The target is a carrier domain-containing protein from Alphaproteobacteria: MLPVEPVENNNNMIDTIRRLLAQNGKLHAPIEKISNSADLYDAGLTPFAAIRVMLALEEAFDVEFPPEMLRRQSFSSIDAISACLAQATPIAKLRRAA

The starting design is a helical minibinder of 81 residues: NRKREEIRKKIEKEEKKLEKLKKEFRELIKDNPEAREEFIEDYEELEELLKENAGDPRIVLRILIFFNNFLEEEIEKAKNQ

Co-folded model of the target and the binder:
């Protein structure tokens, strides 16, 4: 039942973040032209697109963002989203290979 | 049941906050037709998102918190321009 997991979980996380941004972000540029550190609101992310991305991320990673992460800065860049996901993901999931 | 009542109280609190923030923001942008149009569209989209997730009060609460935080920031920007 389990799919073959990629060795590079961080690359999988970034790829998933980029895909969900492309699908939900309504960005002004193709996602491949947006660097990991670029400001997503400058690229066209609206508060509703950010909320839809948040919900899509929660579903894709099976996590629940805590209330302190429900703010503009958490979704300001791909790097910011990645950091929030790392913090929101239960340690047991991160250490499954142990 | 206590957790469900607690979440509903938090939702009610955030809904009251949203109404207050909406009134404040509308006043700040009343003379800006582009901002008014954008806010109308944003609020319609918020209502759609809340409808889509109405079956899960925990998700509804998080949507409201997120939007209220965004709106507070937009209000602060409008006051400082």
């Amino acid at each position: 039942m389990l799919p073959v997991e990629p060795v590079e979980n961080n690359n999988n996380m970034i790829d998933t973040i980029r895909r969900l941004l492309a699908q939900n972000g309504k960005l002004h540029a193709p996602i491949e032209k947006i660097s990991n550190s670029a400001d997503l609101y400058d690229a066209g992310l609206t508060p509703f697109a950010a909320i839809r991305v948040m919900l899509a991320l929660e579903e894709a990673f099976d996590v629940e963002f805590p209330p302190e992460m429900l703010r503009r800065q958490s979704f300001s860049s791909i790097d910011a989203i990645s950091a929030c996901l790392a913090q929101a993901t239960p340690i047991a999931k991160l250490r499954r290979a142990a | 049941n206590r957790k469900r009542e607690e979440i509903r109280k938090k939702i009610e609190k955030e809904e009251k906050k949203l109404e207050k923030l909406k009134k404040e923001f509308r006043e700040l942008i009343k003379d800006n037709p582009e901002a008014r149009e954008e806010f109308i569209e944003d609020y319609e989209e918020l209502e759609e998102l809340l409808k889509e997730n109405a079956g899960d009060p925990r998700i509804v609460l998080r949507i409201l918190i997120f939007f209220n935080n965004f709106l507070e920031e937009e209000i602060e920007k409008a006051k400082n321009q």

The site is a mostly helical patch of the target with a hydrophobic middle, formed by P47, F48, A50, I51, M54, L55, L70 and F75. Around it lie the target's Y41 and charged residues such as R52, E58, E64 and R72. The binder meets this surface with its second and third helices.

All structures and binding effects here are model predictions, and experiments could turn out differently. Each candidate makes a few swaps in the binder and is compared with the baseline, the best design up to that point.

We begin with R62K/I65V, on helix 3. Binder R62 forms salt bridges with target E58 and E64, and both it and I65 rest on target L70. Edited this way, the binder is predicted to bind about as strongly, so the baseline stands. K62 and V65 keep those contacts, probably because charge and hydrophobic character are preserved, though binder R58 and E73 lose their salt bridges.

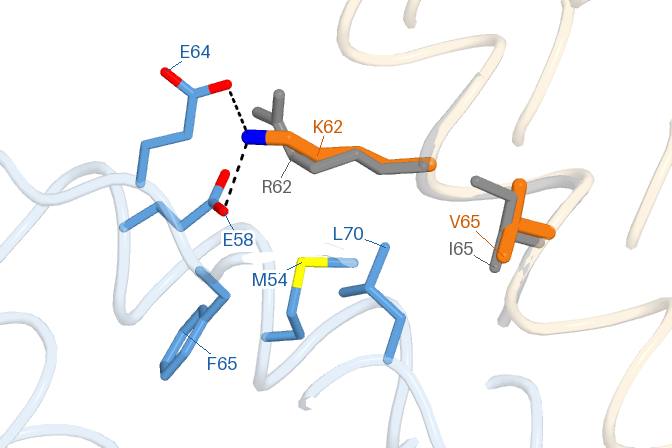
R62K/I65V beside target E58, E64 and L70, with old side chains in gray, new ones in orange and target residues in blue. In every panel, a dashed line is a polar contact in that particular model; the text goes by what most predictions agree on, which may be fewer bonds.

Next is F66M/F70P/E74L. Binder F66 sits among target A50, I51, M54, L70 and F75, F70 lies against target Y41, P47 and R72, and E74 pairs with that same arginine. Predicted binding drops. M66 keeps the old partners, but P70 and L74 make no lasting contact. Proline may also disturb helix 3, since it cannot donate a backbone hydrogen bond.

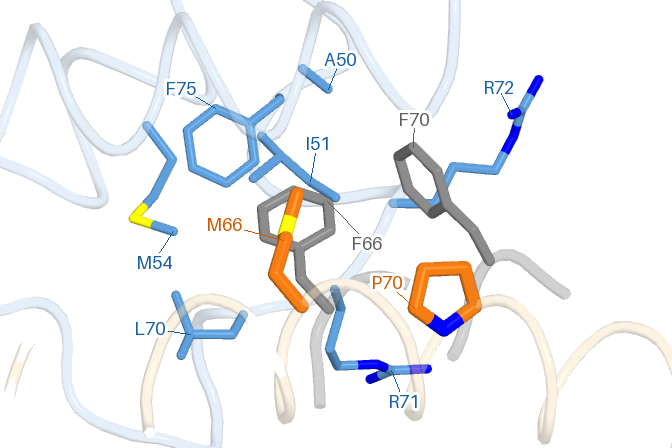
F66M and F70P with target I51, M54, R72 and F75.

E45D/I63K involves both contact helices. Binder E45, on helix 2, pairs with target K26 and leans on target F48, while I63 touches target I51. In this variant, the modelled hold on the target is weaker. The shorter D45 still reaches F48 but loses the salt bridge, and K63 puts a charge against hydrophobic I51. Either could account for the decline.

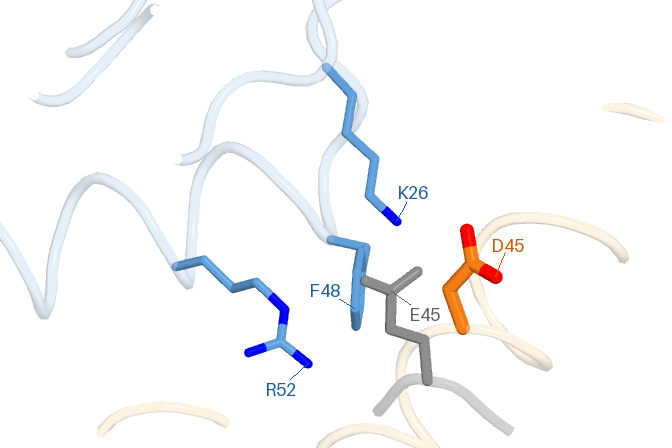
E45D near target K26, F48 and R52.

I63R/F66E replaces the isoleucine on target I51 and the phenylalanine in the middle of the site. According to the structural model, binding decreases sharply. The binder can no longer be placed reliably, so there are no new contacts to read. The likely problem is the cost of burying charged groups on a hydrophobic surface.

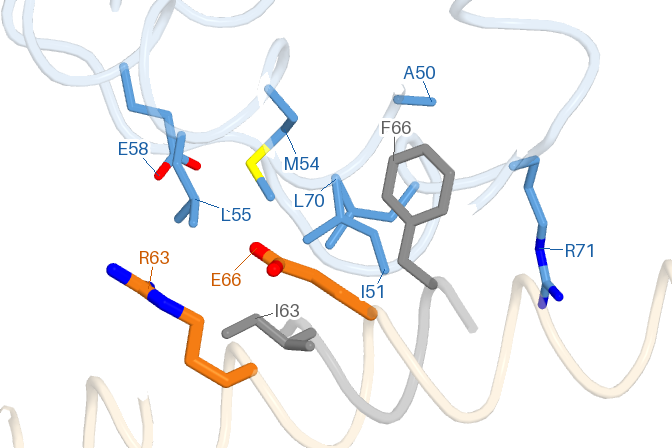
I63R/F66E with target A50, I51, M54 and L55.

F66M/F70L changes the central phenylalanine and the one lying on target Y41, P47 and R72. With these swaps, the binder is expected to bind more strongly, and this becomes the baseline. M66 retains its predecessor's partners, while the new leucine touches target P47, I51 and R72. Flexible methionine may settle better into the patch, although neither swap is tested alone.

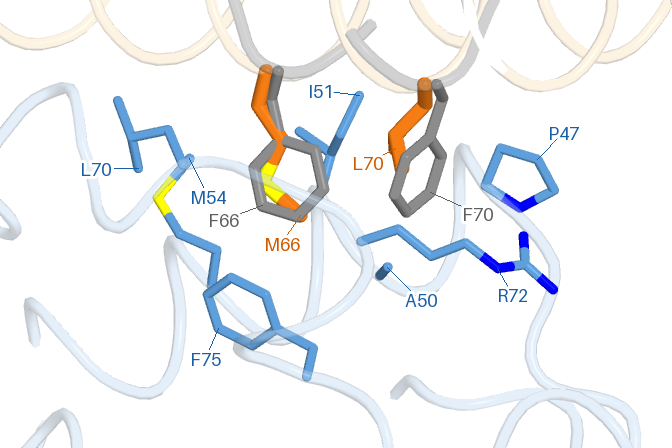
F66M/F70L with target P47, I51, M54 and R72.

In L46V/R62K, the outgoing leucine only grazes target F48, and the arginine pairs with target E58 and E64. Computed binding stays about level, and neither swap is kept. V46 sits against F48 and K62 holds the salt bridges, so these look like exchanges of near equivalents.

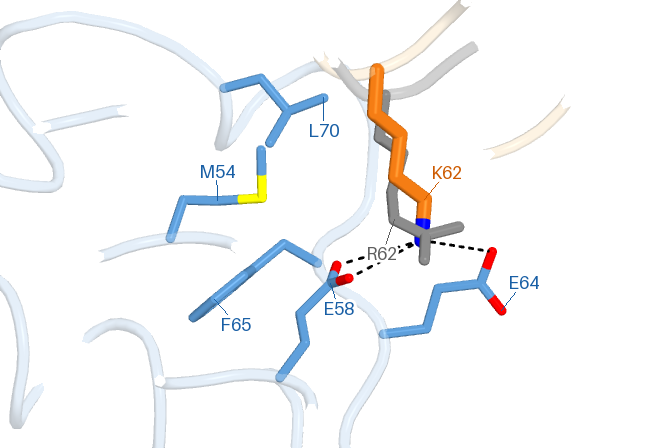
R62K facing target E58, E64 and L70.

R62N/M66Y alters that same arginine along with the methionine amid target A50, I51, M54, L70 and F75. The variant's predicted hold is far weaker. N62 touches only target L70, leaving E58 and E64 without its salt bridges. Y66 keeps the methionine's neighbors but brings bulk and a hydroxyl among them. Lost charge pairing and a poorer central fit may both contribute.

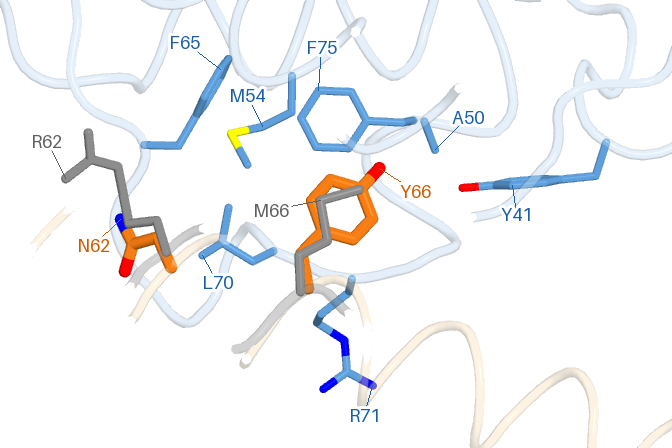
R62N/M66Y with target A50, M54, L70 and F75.

R58K/M66V combines a swap at binder R58, which just brushes target E64, with another at the central methionine. The model predicts a large decrease in binding. K58 has no stable contact, and V66 reaches target I51, M54 and L70 but no longer A50 or F75. Because R58 was doing little, the likelier cause is valine, which is short and a poor helix former.

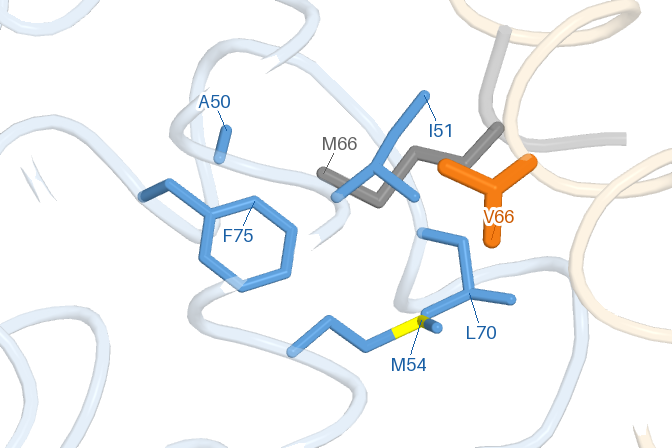
M66V among target A50, I51, M54, L70 and F75.

Now take E45K/L49S/R62Y. Binder E45 pairs with target K26, L49 lies on target F48 and L55, and R62 pairs with target E58 and E64. So edited, the binder is predicted to bind far less strongly. No dependable bound arrangement emerges. Reversing one charge, removing another and giving up a hydrophobic side chain could all play a part.

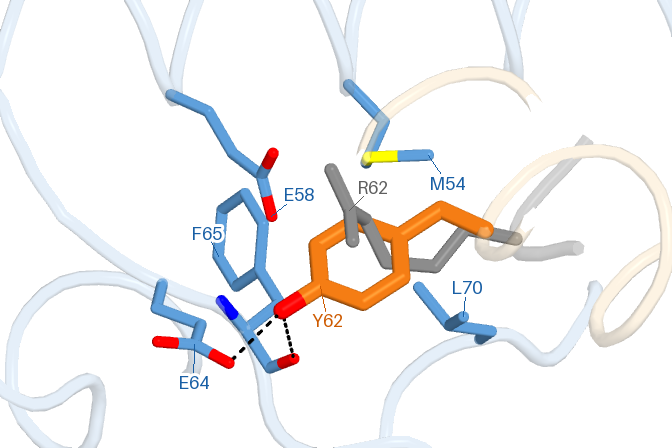
R62Y beside target E58, E64 and L70.

L49D/M66V/L70A replaces the binder's leucine on target F48 and L55, its central methionine, and its leucine on target P47, I51 and R72. Modelled binding falls. D49 gains a salt bridge to target R52, but V66 loses target A50 and F75, and A70 touches just target P47 and F48. The new ion pair apparently cannot make up for the smaller hydrophobic surface.

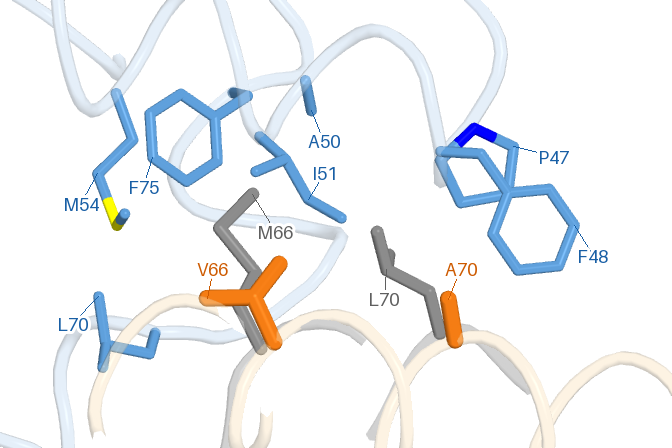
M66V and L70A with target P47, F48, I51 and M54.

L70F/E73V returns phenylalanine to binder position 70, where leucine touches target P47, I51 and R72, and replaces a glutamate paired with R72. This variant's computed hold is stronger, making it the new baseline. F70 spans target Y41, P47, A50 and R72, and V73 rests on R72 without a salt bridge. The ring may cover this edge better, which would suggest that methionine drove the earlier gain, but V73 could also be helping.

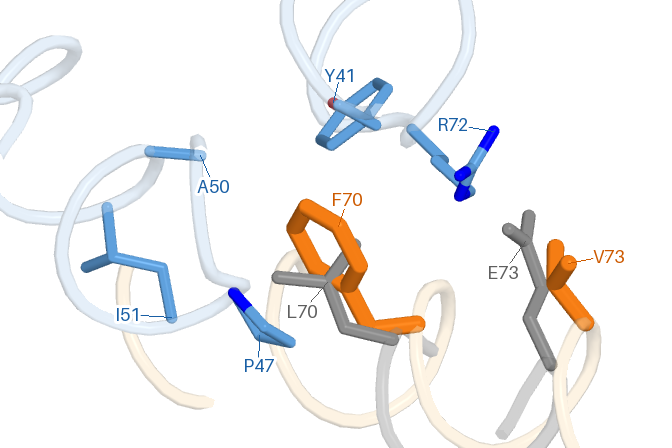
L70F/E73V with target Y41, P47, A50 and R72.

In R58L/V73P, the arginine being replaced currently forms a salt bridge with target E64, and the valine touches target R72. According to the model, binding decreases greatly. L58 hardly reaches E64, P73 has no steady partner, and binder N69 shifts its hydrogen bond from the backbone of target R72 to that of target L70. A proline distorting helix 3 is a plausible cause, perhaps compounded by the lost ion pair.

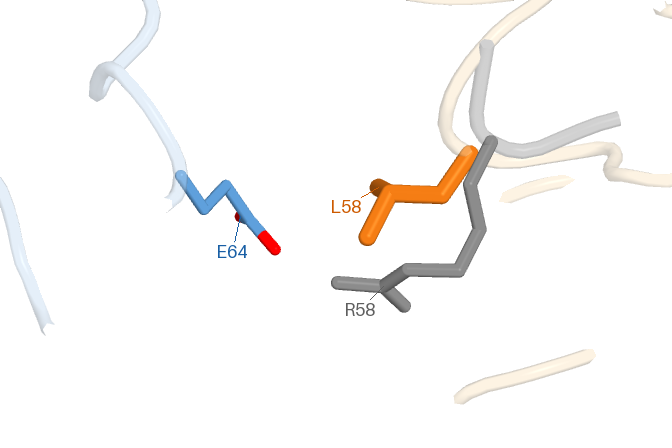
R58L next to target E64.

R62K/F67Y changes the arginine paired with target E58 and E64 and a phenylalanine on target F48 and I51. The edited binder is expected to bind about as well, so the baseline is unchanged. K62 preserves the salt bridges, and Y67 keeps I51 while losing F48, suggesting that this particular contact is dispensable.

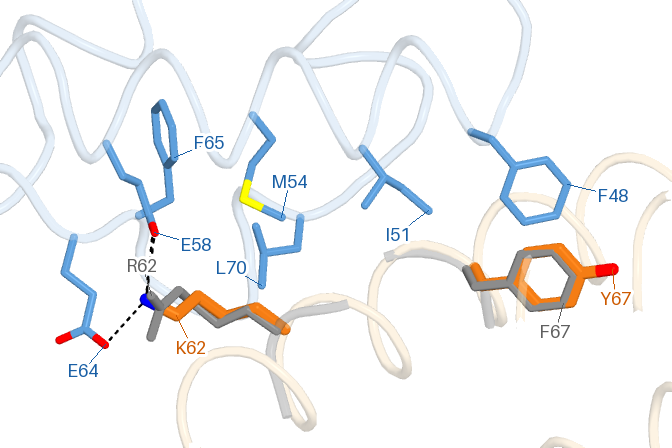
R62K/F67Y with target F48, I51, E58 and E64.

E45Q/L46V/R62K covers the helix 2 neighbors that lie on target F48, plus the arginine at target E58 and E64. Predicted binding rises, and all three swaps enter the baseline. Each new residue keeps its predecessor's partners, while binder D42 and F67 shift from target F48 to P47. L46V/R62K made little difference earlier, which hints at a role for Q45, but that was on another baseline and the contacts offer no clear explanation.

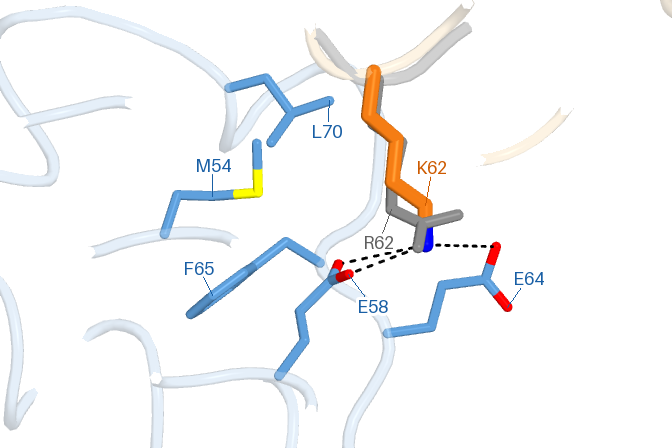
R62K with target M54, E58, E64 and L70.

D42N/F67Q replaces an aspartate touching target P47 and a phenylalanine touching target P47 and I51. The modelled hold is essentially unchanged, and the swaps are left behind. N42 adds a hydrogen bond to the backbone of target F48, while Q67 only skims I51. A gain may offset a loss, or neither may matter much.

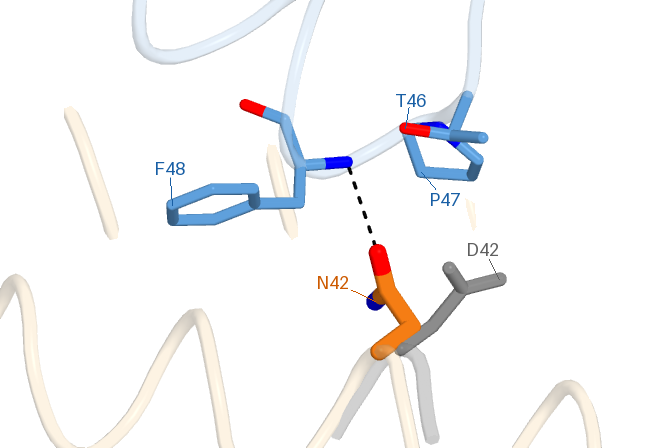
D42N beside target T46, P47 and F48.

K9A/E15Q/R58K changes two residues on helix 1 and one on helix 3, none in steady contact with the target. The model leaves predicted binding about where it was, and the baseline stays. A9 and Q15 remain out of contact and K58 only grazes target E64, so the interface probably feels little of this.

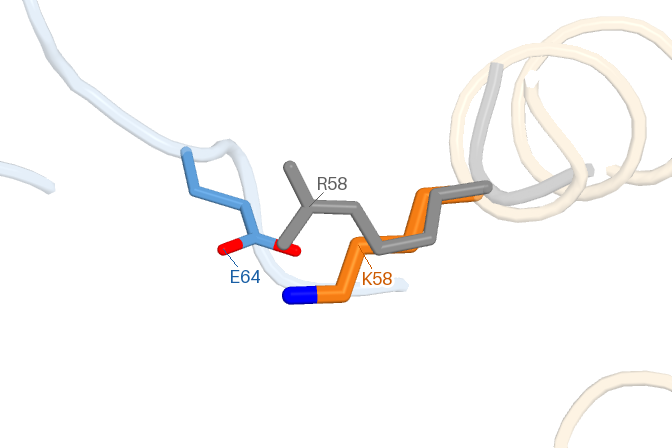
R58K near target E64.

In L49V/I65K, the leucine lies on target F48 and I51, and the isoleucine on target L70. With this pair of swaps, the binder is predicted to bind less strongly. V49 keeps F48 but loses I51, and K65 lies against target P67 and L70. Shorter reach at one position and a charge beside hydrophobic residues at the other are both possible reasons.

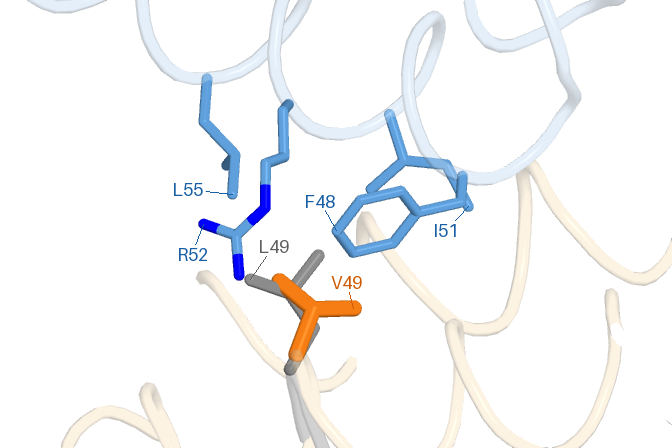
L49V with target F48, I51, R52 and L55.

E6I/R26E/N80A swaps two helix 1 residues and one at the end of helix 3, all without a lasting target contact. Computed binding stays roughly level, and the candidate is not adopted. The new side chains find no partners either, which likely explains the result.

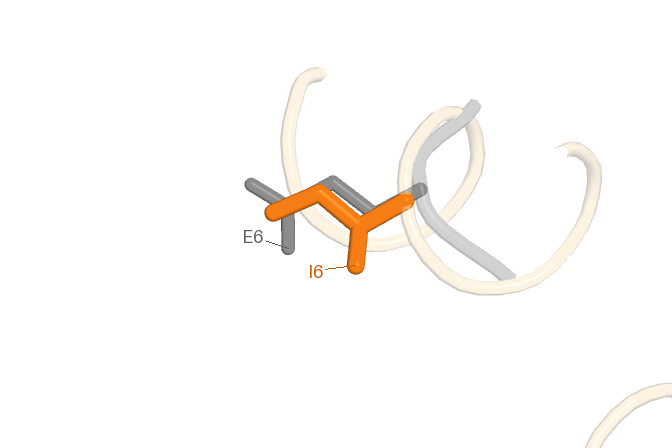
E6I on the binder, with no target residue close enough to draw.

L49D/N69D replaces the leucine on target F48 and I51 and an asparagine that touches target R71 and hydrogen bonds to the backbone of target R72. In this variant, the predicted hold is weaker. D69 keeps the asparagine's contacts, while D49 keeps F48, loses I51 and pairs with target R52. Again a salt bridge seems a poor trade for leucine's packing, though the added charge at 69 may share the blame.

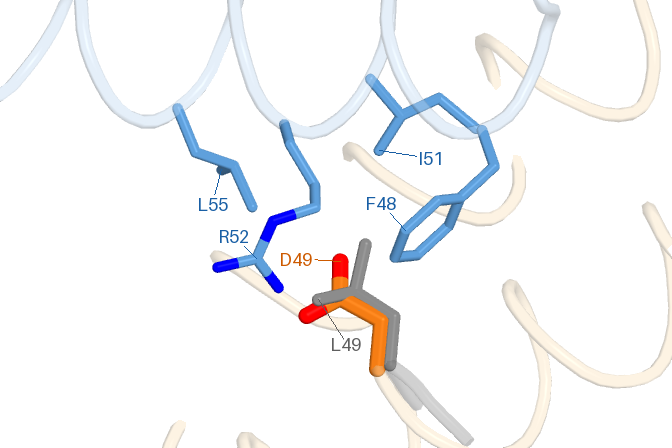
L49D with target F48, I51, R52 and L55.

The best design overall carries E45Q/L46V/R62K/F66M/E73V. It has a confidently modelled interface and is predicted to bind far better than the start. Its sequence is: NRKREEIRKKIEKEEKKLEKLKKEFRELIKDNPEAREEFIEDYEQVEELLKENAGDPRIVLKILIMFNNFLEVEIEKAKNQ

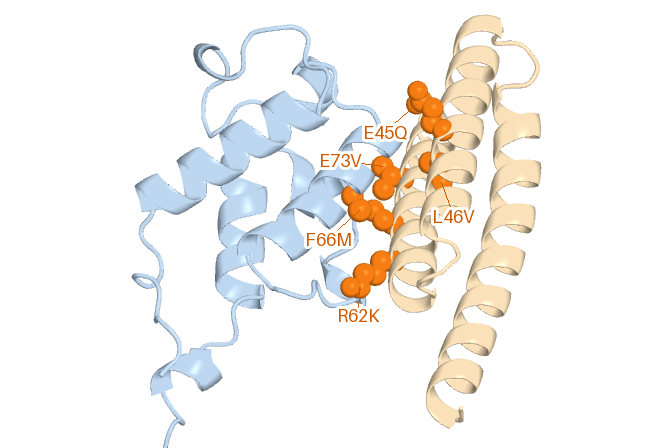
The final complex, with the target in pale blue, the binder in pale orange and side chains that differ from the start as orange spheres.

For this target, the predictions favor a hydrophobic face on helix 3. Binder position 66 needs a nonpolar side chain long enough to reach target A50 and F75, as methionine does. It is flanked by I63 on target I51 and L55, I65 on target L70, and a large hydrophobic residue at 70, where phenylalanine extends to target Y41. On helix 2, Q45, V46 and L49 cover target F48, with the leucine also reaching target I51.

At the rim, the predictions favor a positive charge at binder position 62, either lysine or arginine, facing target E58 and E64. Other salt bridges look less important, and valine serves at 73 against target R72. Position 67 appears tolerant, as do the helix 1 positions tried.

Since swaps always come in groups, the warnings are inferences. Predicted binding suffers in candidates that put charges at binder positions 49, 63, 65 or 66, shorten the side chain at 49, use valine at 66, remove the positive charge at 62, or place proline in helix 3.